The target is a DUF4268 domain-containing protein from Verrucomicrobiota. Its binding site spans helices and neighbouring loops and carries both positive and negative charges.

Target sequence: MKKVFPLVSERHKPARLVEQIKGEVKKYLKRERNKSLPDDHDYWGFNCRLGQESGSAKVCHEKEIGKSLDHALAEGWKAIYLEILVEPRKRRSK

The starting binder is an antibody Fv: VH: EVQLQQSGPVLVKPGASVKISCKASGYTFTNYFMHWVRQSNGKSLEWIGRIDPANGKTSYKHNFKDKASLTVDKSSSTAYMELHSLTSEDSAVYYCARNAVSYWGQGTTLTVSS VL: QAVVTQESALTTSPGETVTLTCRSSTGAVDDYLAANWVQEKPDHLFTGLIAGTDIRIPGVPARFSGSLIGDKAALTITGAQTEDEAIYFCALQLGISVVFGGGTKLTVL

Computed backbone of the complex, before any changes:
Amino acid sequence: MKKVFPLVSERHKPARLVEQIKGEVKKYLKRERNKSLPDDHDYWGFNCRLGQESGSAKVCHEKEIGKSLDHALAEGWKAIYLEILVEPRKRRSK
Amino acid sequence: EVQLQQSGPVLVKPGASVKISCKASGYTFTNYFMHWVRQSNGKSLEWIGRIDPANGKTSYKHNFKDKASLTVDKSSSTAYMELHSLTSEDSAVYYCARNAVSYWGQGTTLTVSS
Amino acid sequence: QAVVTQESALTTSPGETVTLTCRSSTGAVDDYLAANWVQEKPDHLFTGLIAGTDIRIPGVPARFSGSLIGDKAALTITGAQTEDEAIYFCALQLGISVVFGGGTKLTVL
Repeated sequence: MKKVFPLVSERHKPARLVEQIKGEVKKYLKRERNKSLPDDHDYWGFNCRLGQESGSAKVCHEKEIGKSLDHALAEGWKAIYLEILVEPRKRRSK
Repeated sequence: EVQLQQSGPVLVKPGASVKISCKASGYTFTNYFMHWVRQSNGKSLEWIGRIDPANGKTSYKHNFKDKASLTVDKSSSTAYMELHSLTSEDSAVYYCARNAVSYWGQGTTLTVSS
Repeated sequence: QAVVTQESALTTSPGETVTLTCRSSTGAVDDYLAANWVQEKPDHLFTGLIAGTDIRIPGVPARFSGSLIGDKAALTITGAQTEDEAIYFCALQLGISVVFGGGTKLTVL
């Protein structure tokens, strides 16, 4: 997913928009984790970037997206760019 | 170090217009809304409106729609508020604030006197 | 047309815990009605404290916290200090609009 989410709307309060984004992210991650894996891979991993726009987005862990959205709300960001790229991975204990 | 530096105090006659500036530094100017707020004697803070510096789109409190005009100059990272048809009731301290709560300018005192 | 109501004045002592409240005329303050807190000190010095009801703005001392208590937003100062003597404004974000309360004057004696 590569998507810009507004944090300001005439119809919805910023905190409601953040909760909607959290829900959309949770649904996306669950769907992608349940897809069939290529041979020789153990799970679906995620490469995530988050920022005010695509050019300034920084690497983050998928578990920290919710906290980063709360920070964006506190900082009063106009919008969030969120990038979540899926890749097949192998477990390290191999 | 986010800083919002406002223009100095202004004394004008009723019926005049004034333009107050707010120069932003320490962040990417176009990434945040700029809000304007005033504080009058014996009154709480009043939200006037906001501007999106990226595209110039504005939103105003309904009672300020004909009173205030918000603009920006992206090249100088400066927001402006023009106030029209001034009366003594417009005498107040005016503030720019990034997202209305986080970072505030030092204020601009406007005095409208006969 | 929302009216935001705060206590007009509160008095506390150094080391005490004090709670300021913020009520909306249009209903309960909840997780979707972001409540923000701003401190005004002498010579018109405004400092943001809390955004999004409970998120401390970076650099704000840990003794300041935001929460919901019943149908109100609350700012709690745990272990008040003499430099906390100030006026505290609540601001509610109502979509694109912002509505300020009348401010609470906190005296620390």

Residues are numbered sequentially along each chain. All structures and binding outcomes here come from computed models of the complex, not from measurements.

Q: Light-chain Tyr32 rests against target Arg16, and light-chain Pro58 grazes target Glu75. What follows from Tyr32 to Gly with Pro58 to Arg?

A: The pair is predicted to improve binding, and both are kept. Gly32 brushes target Lys13, Pro14 and Ala15, while Arg58 has no lasting contact. Losing the ring may let the loop settle, though neither substitution is tested alone.

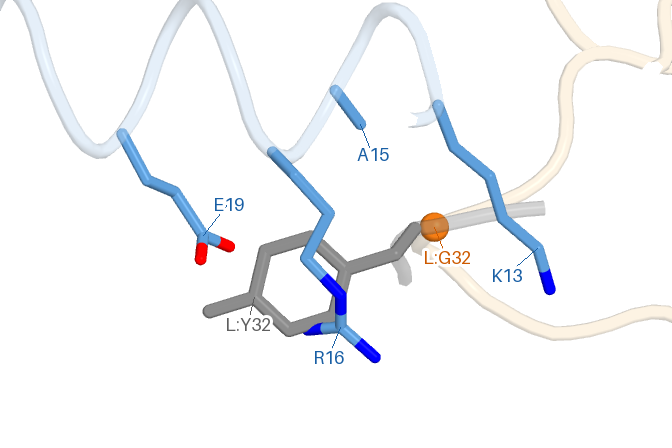
Light-chain Tyr32 to Gly, old side chain gray and new residue orange, with target Lys13, Ala15 and Arg16 in blue. Each close-up shows one of several predicted models, with close polar atoms joined by dashes; the description keeps to bonds found in a majority of the models.

Q: Heavy-chain Phe33 lies against target Val8 and Lys78, and light-chain Leu33 against target Lys13. What if both become Trp?

A: This is predicted to impair binding severely, leaving no reliable pose. The larger rings may not fit.

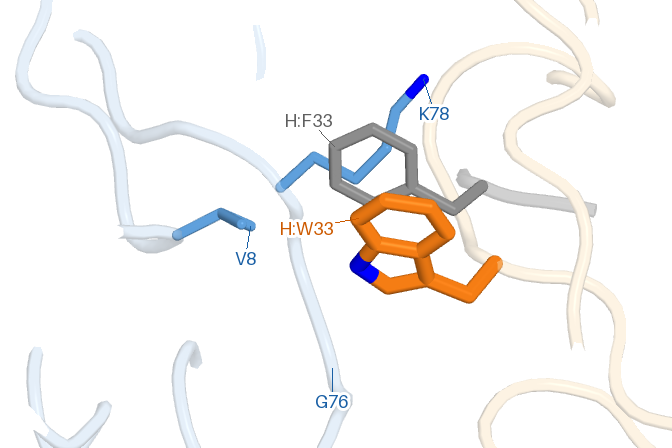
Heavy-chain Phe33 to Trp beside target Val8, Gly76 and Lys78.

Q: Heavy-chain Asp52 forms a salt bridge with target Lys78, while light-chain Leu33 and Ile96 touch target Lys13 and Glu10, respectively. How do Asp52 to Glu, Leu33 to Gln and Ile96 to Lys fare?

A: Predicted binding is greatly impaired, and the pose is uncertain. Glu keeps the charge, but its extra length could misalign the bridge.

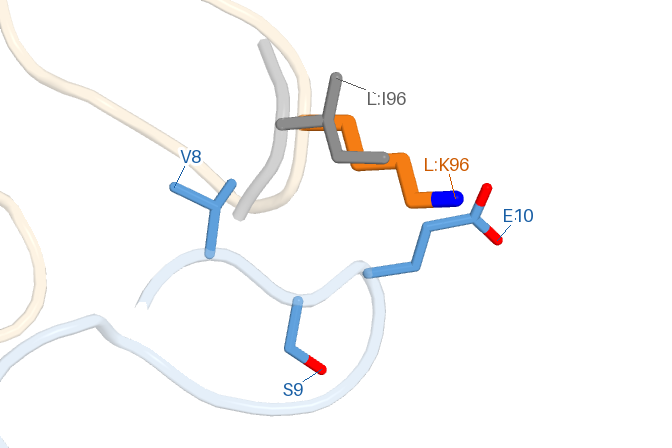
Light-chain Ile96 to Lys, overlaid on the earlier pose, near target Val8, Ser9 and Glu10.

Q: Heavy-chain Asn31 touches target Gln52, and light-chain Asp30 has no stable partner. What about Asn31 to Asp with Asp30 to Tyr?

A: These are predicted to impair binding sharply. No dependable pose emerges, but nearby target Glu53 might repel the new Asp.

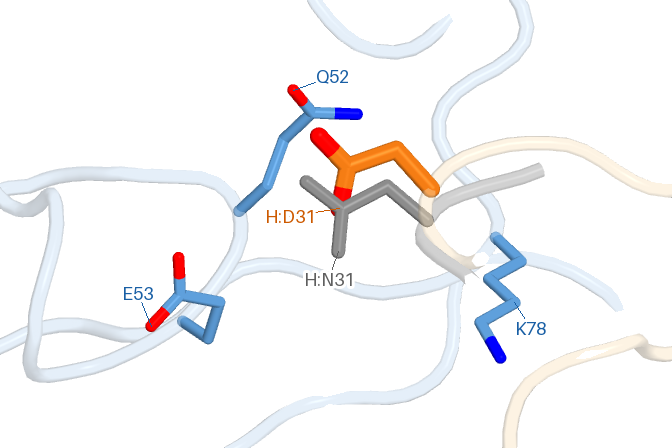
Heavy-chain Asn31 to Asp, overlaid on the earlier pose, near target Gln52, Glu53 and Lys78.

Q: Heavy-chain Asp52 pairs with target Lys78, and light-chain Ile55 meets target Ala74. What do Asp52 to Lys and Ile55 to Met do?

A: Modelled binding is badly impaired, with the antibody's placement unresolved. Replacing a salt bridge with facing positive charges is a plausible cause.

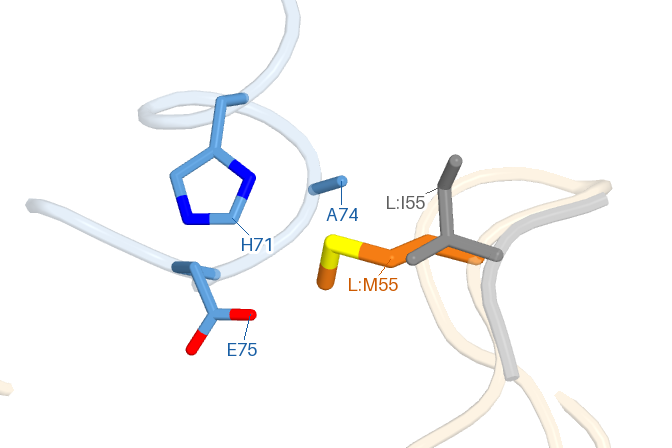
Light-chain Ile55 to Met, overlaid on the earlier pose, near target His71, Ala74 and Glu75.

Q: Heavy-chain Asn31 contacts target Gln52, heavy-chain Phe33 contacts target Val8 and Lys78, and light-chain Gly32 skims target Lys13 through Ala15. What comes of Asn31 to Asp, Phe33 to Asn and Gly32 to Glu?

A: Together they are predicted to impair binding greatly, and no pose is trustworthy. Lost aromatic packing and added negative charge could both contribute.

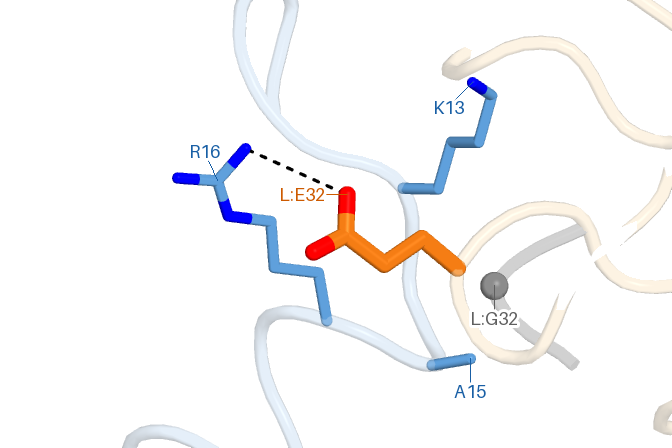
Light-chain Gly32 to Glu beside target Lys13, Ala15 and Arg16.

Q: From those same contacts, what if heavy-chain Asn31 to Asp comes only with light-chain Gly32 to Asn?

A: Predicted binding is again severely impaired, with no clear pose. Suspicion falls on the recurring Asp31, although it always has company.

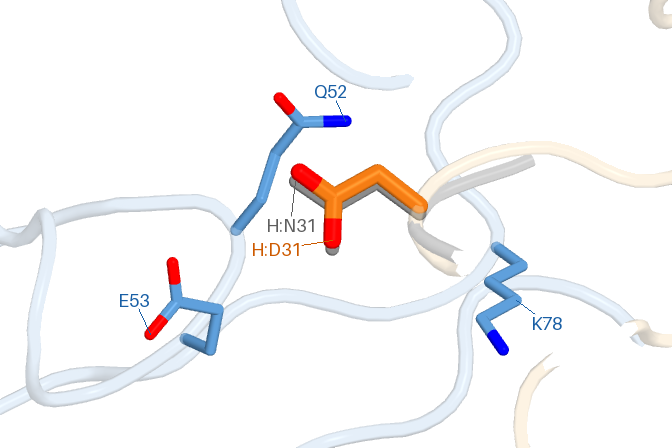
Heavy-chain Asn31 to Asp, placed on the earlier pose, beside target Gln52, Glu53 and Lys78.

Q: Heavy-chain Thr30 and Asp52 hold target Lys78 by a backbone hydrogen bond and a salt bridge, respectively, and light-chain Leu33 touches target Lys13. How about Thr30 to Ser, Asp52 to Asn and Leu33 to Arg?

A: This round is predicted to impair binding heavily, and its pose is doubtful. Neutral Asn cannot form the bridge, and Arg may repel target Lys13.

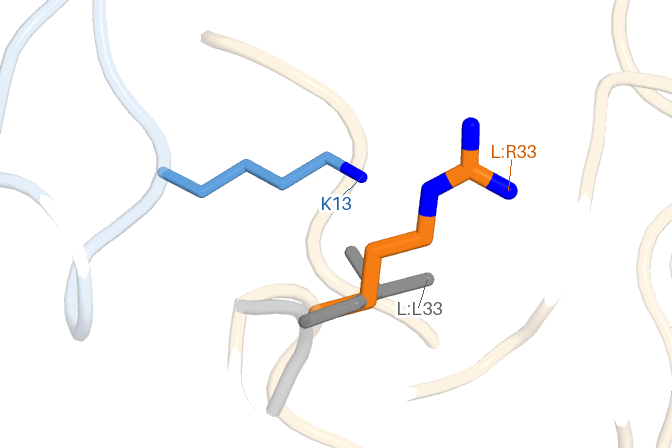
Light-chain Leu33 to Arg, overlaid on the earlier pose, near target Lys13.

Q: Heavy-chain Asn99 sits against target Gly76, and light-chain Gly32 still skims target Lys13 through Ala15. What happens with Asn99 to His and Gly32 to Ser?

A: They are predicted to improve binding greatly, giving the best design so far. His99 reaches target Val8 as well as Gly76, Ser32 grazes target Ala15, and heavy-chain Arg98 gains a hydrogen bond to the backbone of target Glu75. The imidazole ring may fill space that Asn leaves open.

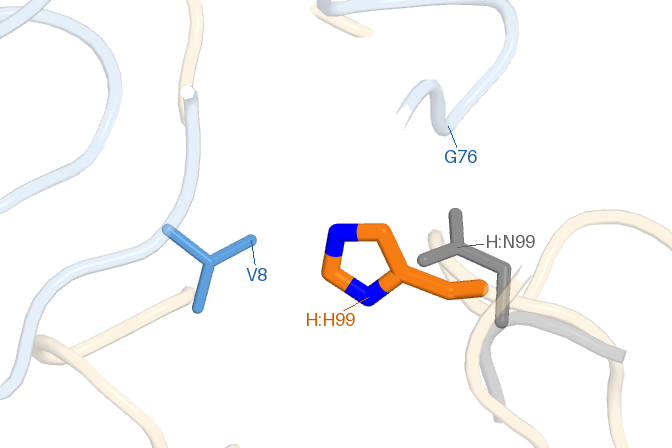
Heavy-chain Asn99 to His beside target Val8 and Gly76.

Q: Light-chain Asp31 touches target Lys13, and light-chain Ile55 now lies along target Asp70, His71 and Ala74. What of Asp31 to Glu with Ile55 to Leu?

A: The pair is predicted to impair binding. Glu31 has no persistent contact, Leu55 keeps only target Ala74, and heavy-chain Arg98 loses its salt bridge to target Glu75. Length and branching seem to matter even when chemistry is conserved.

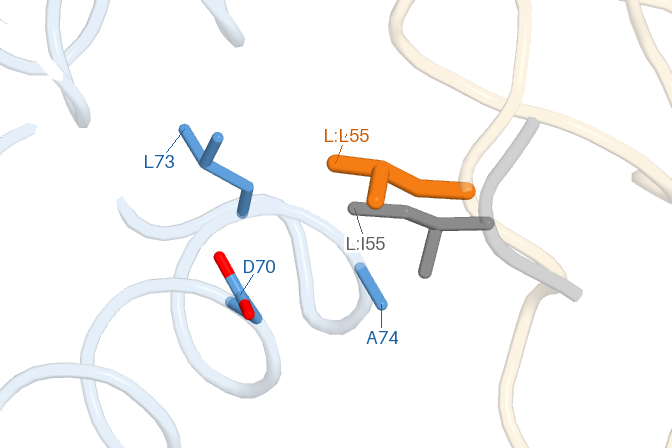
Light-chain Ile55 to Leu, with the old binder overlaid on the new pose, near target Asp70, Leu73 and Ala74.

Q: Heavy-chain Asp52 bridges to target Lys78, while light-chain Gln93 and Ile96 meet target Pro14 and Glu10, respectively. Where do Asp52 to Tyr, Gln93 to Asp and Ile96 to Lys lead?

A: Computed binding is far weaker, without a credible pose. Losing the bridge and charging two packing positions may both be costly.

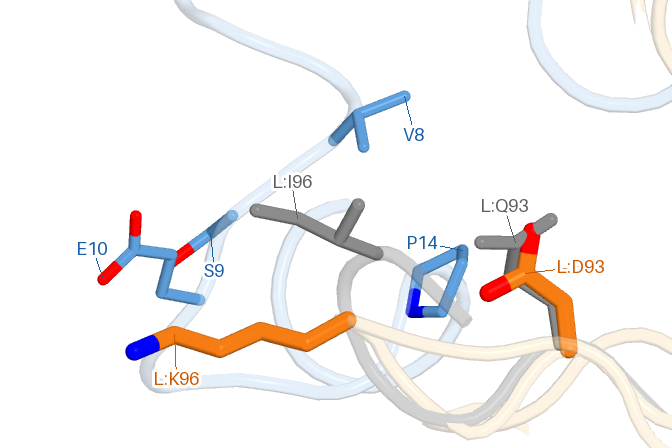
Light-chain Gln93 to Asp and Ile96 to Lys, overlaid on the earlier pose, near target Val8, Glu10 and Pro14.

Q: Heavy-chain Tyr32 nestles against target Gln52, Gly76 and Trp77, and light-chain Leu94 brushes target Lys13. What results from Tyr32 to Ser with Leu94 to Tyr?

A: A large impairment of binding is predicted, and the pose is unsettled. Ser is probably too small to replace the ring's broad contact.

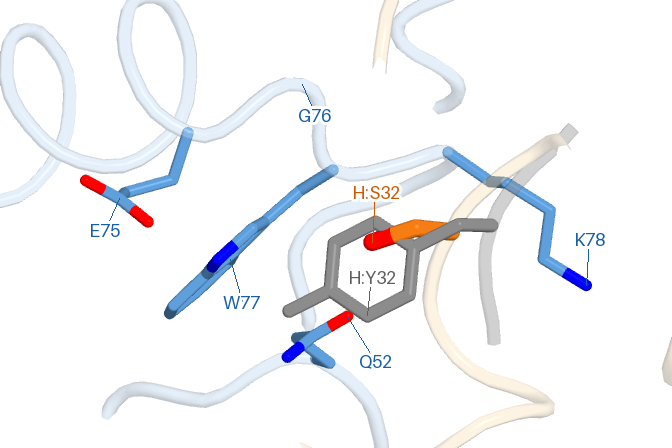
Heavy-chain Tyr32 to Ser beside target Gln52, Gly76 and Trp77.

Q: Heavy-chain Thr30 makes a backbone hydrogen bond with target Lys78. Light-chain Leu33 now contacts target Ala15, Val18 and Leu73, and light-chain Gly95 grazes target Val8, Ser9, His12 and Lys13. What about Thr30 to Pro, Leu33 to Ile and Gly95 to Asn?

A: Predicted binding is essentially unchanged, so none is kept. Pro30 retains the backbone bond, Ile33 meets target Lys13, and Asn95 hydrogen-bonds to the backbone of target Glu10 and Arg11. Heavy-chain Tyr32 picks up target Glu75, but heavy-chain Asn31 leaves target Gln52, so gains and losses may cancel.

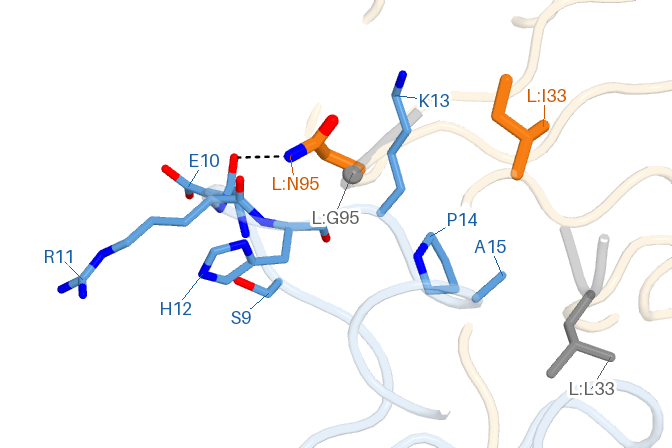
Light-chain Gly95 to Asn and Leu33 to Ile beside target Ser9 through Ala15.

Q: Heavy-chain Asn31 touches target Gln52, light-chain Leu33 touches target Ala15, Val18 and Leu73, and light-chain framework residue Ala51 meets target Ala74. How do Asn31 to Asp, Leu33 to Ile and Ala51 to Tyr fare?

A: They are predicted to impair binding severely, with no reliable placement. Tyr may crowd the target helix, though Asp31 is again a suspect.

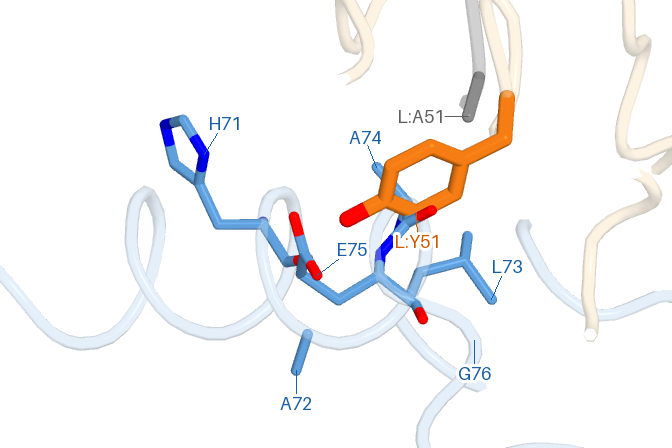
Light-chain Ala51 to Tyr, overlaid on the earlier pose, near target His71 through Gly76.

Q: Heavy-chain Lys57 has no lasting contact, light-chain Ser32 grazes target Ala15, and light-chain Ile96 touches target Glu10. What follows from Lys57 to Glu, Ser32 to Gly and Ile96 to Tyr?

A: Binding is predicted to improve, and all three are kept. Tyr96 covers target Val8 and Glu10, Gly32 hydrogen-bonds backbone to backbone with target Ala15, and Glu57 stays unengaged. Light-chain Asp31 gains a backbone hydrogen bond with target Lys13 and a salt bridge with target Arg16. The broader ring and a more flexible loop may both help.

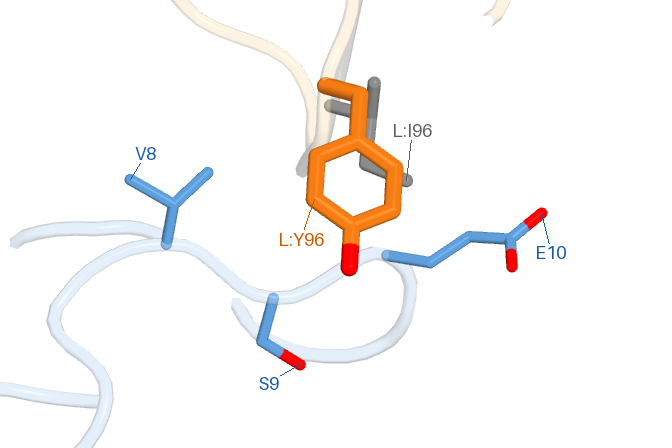
Light-chain Ile96 to Tyr beside target Val8, Ser9 and Glu10.

Q: Heavy-chain Arg98 holds target Glu75 by a salt bridge and a hydrogen bond, and light-chain Ile55 rests on target His71 and Ala74. What do Arg98 to Leu and Ile55 to Tyr do?

A: This round is predicted to impair binding greatly. Tyr55 keeps the same partners, but Leu98 disengages and light-chain Asp31 loses its bridge to target Arg16. The lost charge pairs are the likeliest cause.

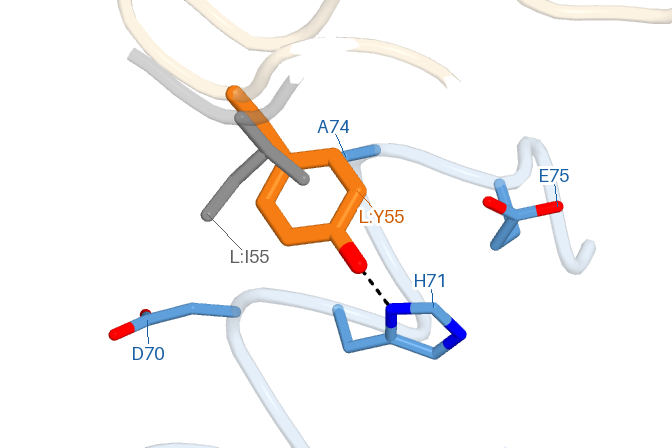
Light-chain Ile55 to Tyr beside target Asp70, His71, Ala74 and Glu75.

Q: Light-chain Asp31 forms salt bridges with target Lys13 and Arg16, and light-chain Ala51 meets target Ala74. What happens with Asp31 to Phe and Ala51 to Asp?

A: Predicted binding is sharply impaired, and the pose is unclear. Phe cannot form those bridges, and Asp may put a charge against a nonpolar patch.

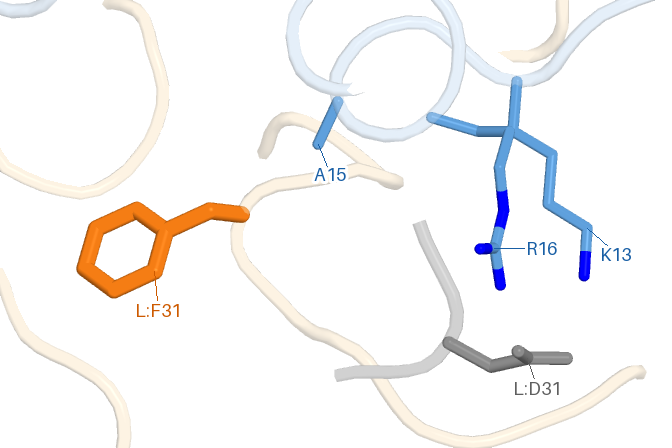
Light-chain Asp31 to Phe, overlaid on the earlier pose, near target Lys13, Ala15 and Arg16.

The best design overall carries heavy-chain Lys57 to Glu and Asn99 to His, plus light-chain Tyr32 to Gly, Pro58 to Arg and Ile96 to Tyr. Its interface is confidently modelled, and it is predicted to bind far better than the start.

Its sequence: VH: EVQLQQSGPVLVKPGASVKISCKASGYTFTNYFMHWVRQSNGKSLEWIGRIDPANGETSYKHNFKDKASLTVDKSSSTAYMELHSLTSEDSAVYYCARHAVSYWGQGTTLTVSS VL: QAVVTQESALTTSPGETVTLTCRSSTGAVDDGLAANWVQEKPDHLFTGLIAGTDIRIRGVPARFSGSLIGDKAALTITGAQTEDEAIYFCALQLGYSVVFGGGTKLTVL

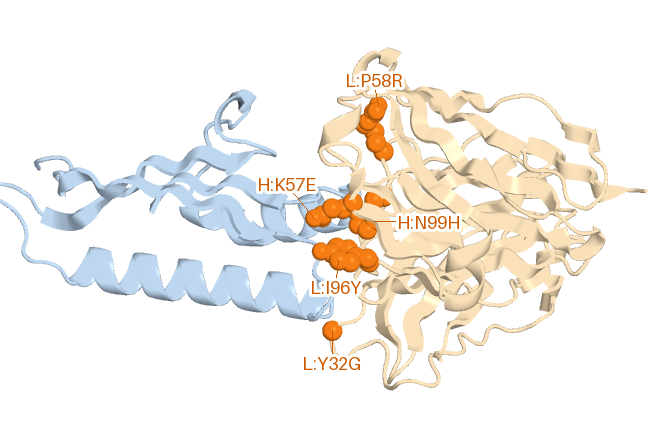
The final complex, target pale blue and binder pale orange, with side chains that differ from the start as orange spheres.

The predictions favor matched charges: heavy-chain Asp52 for target Lys78, heavy-chain Arg98 for target Glu75, and light-chain Asp31 for target Lys13 and Arg16. They favor rings over the target's loops, with heavy-chain Tyr32 against target Gln52, Gly76 and Trp77, and heavy-chain Phe33, heavy-chain His99 and light-chain Tyr96 around target Val8. On the light chain, they prefer small residues at 32 and 51 and branched Ile at 55.

Because substitutions come in groups, each preference is an inference. With that caution, the predictions argue against disturbing the salt bridges, stripping the heavy-chain rings, or placing Asp at heavy-chain 31 or Lys at light-chain 96.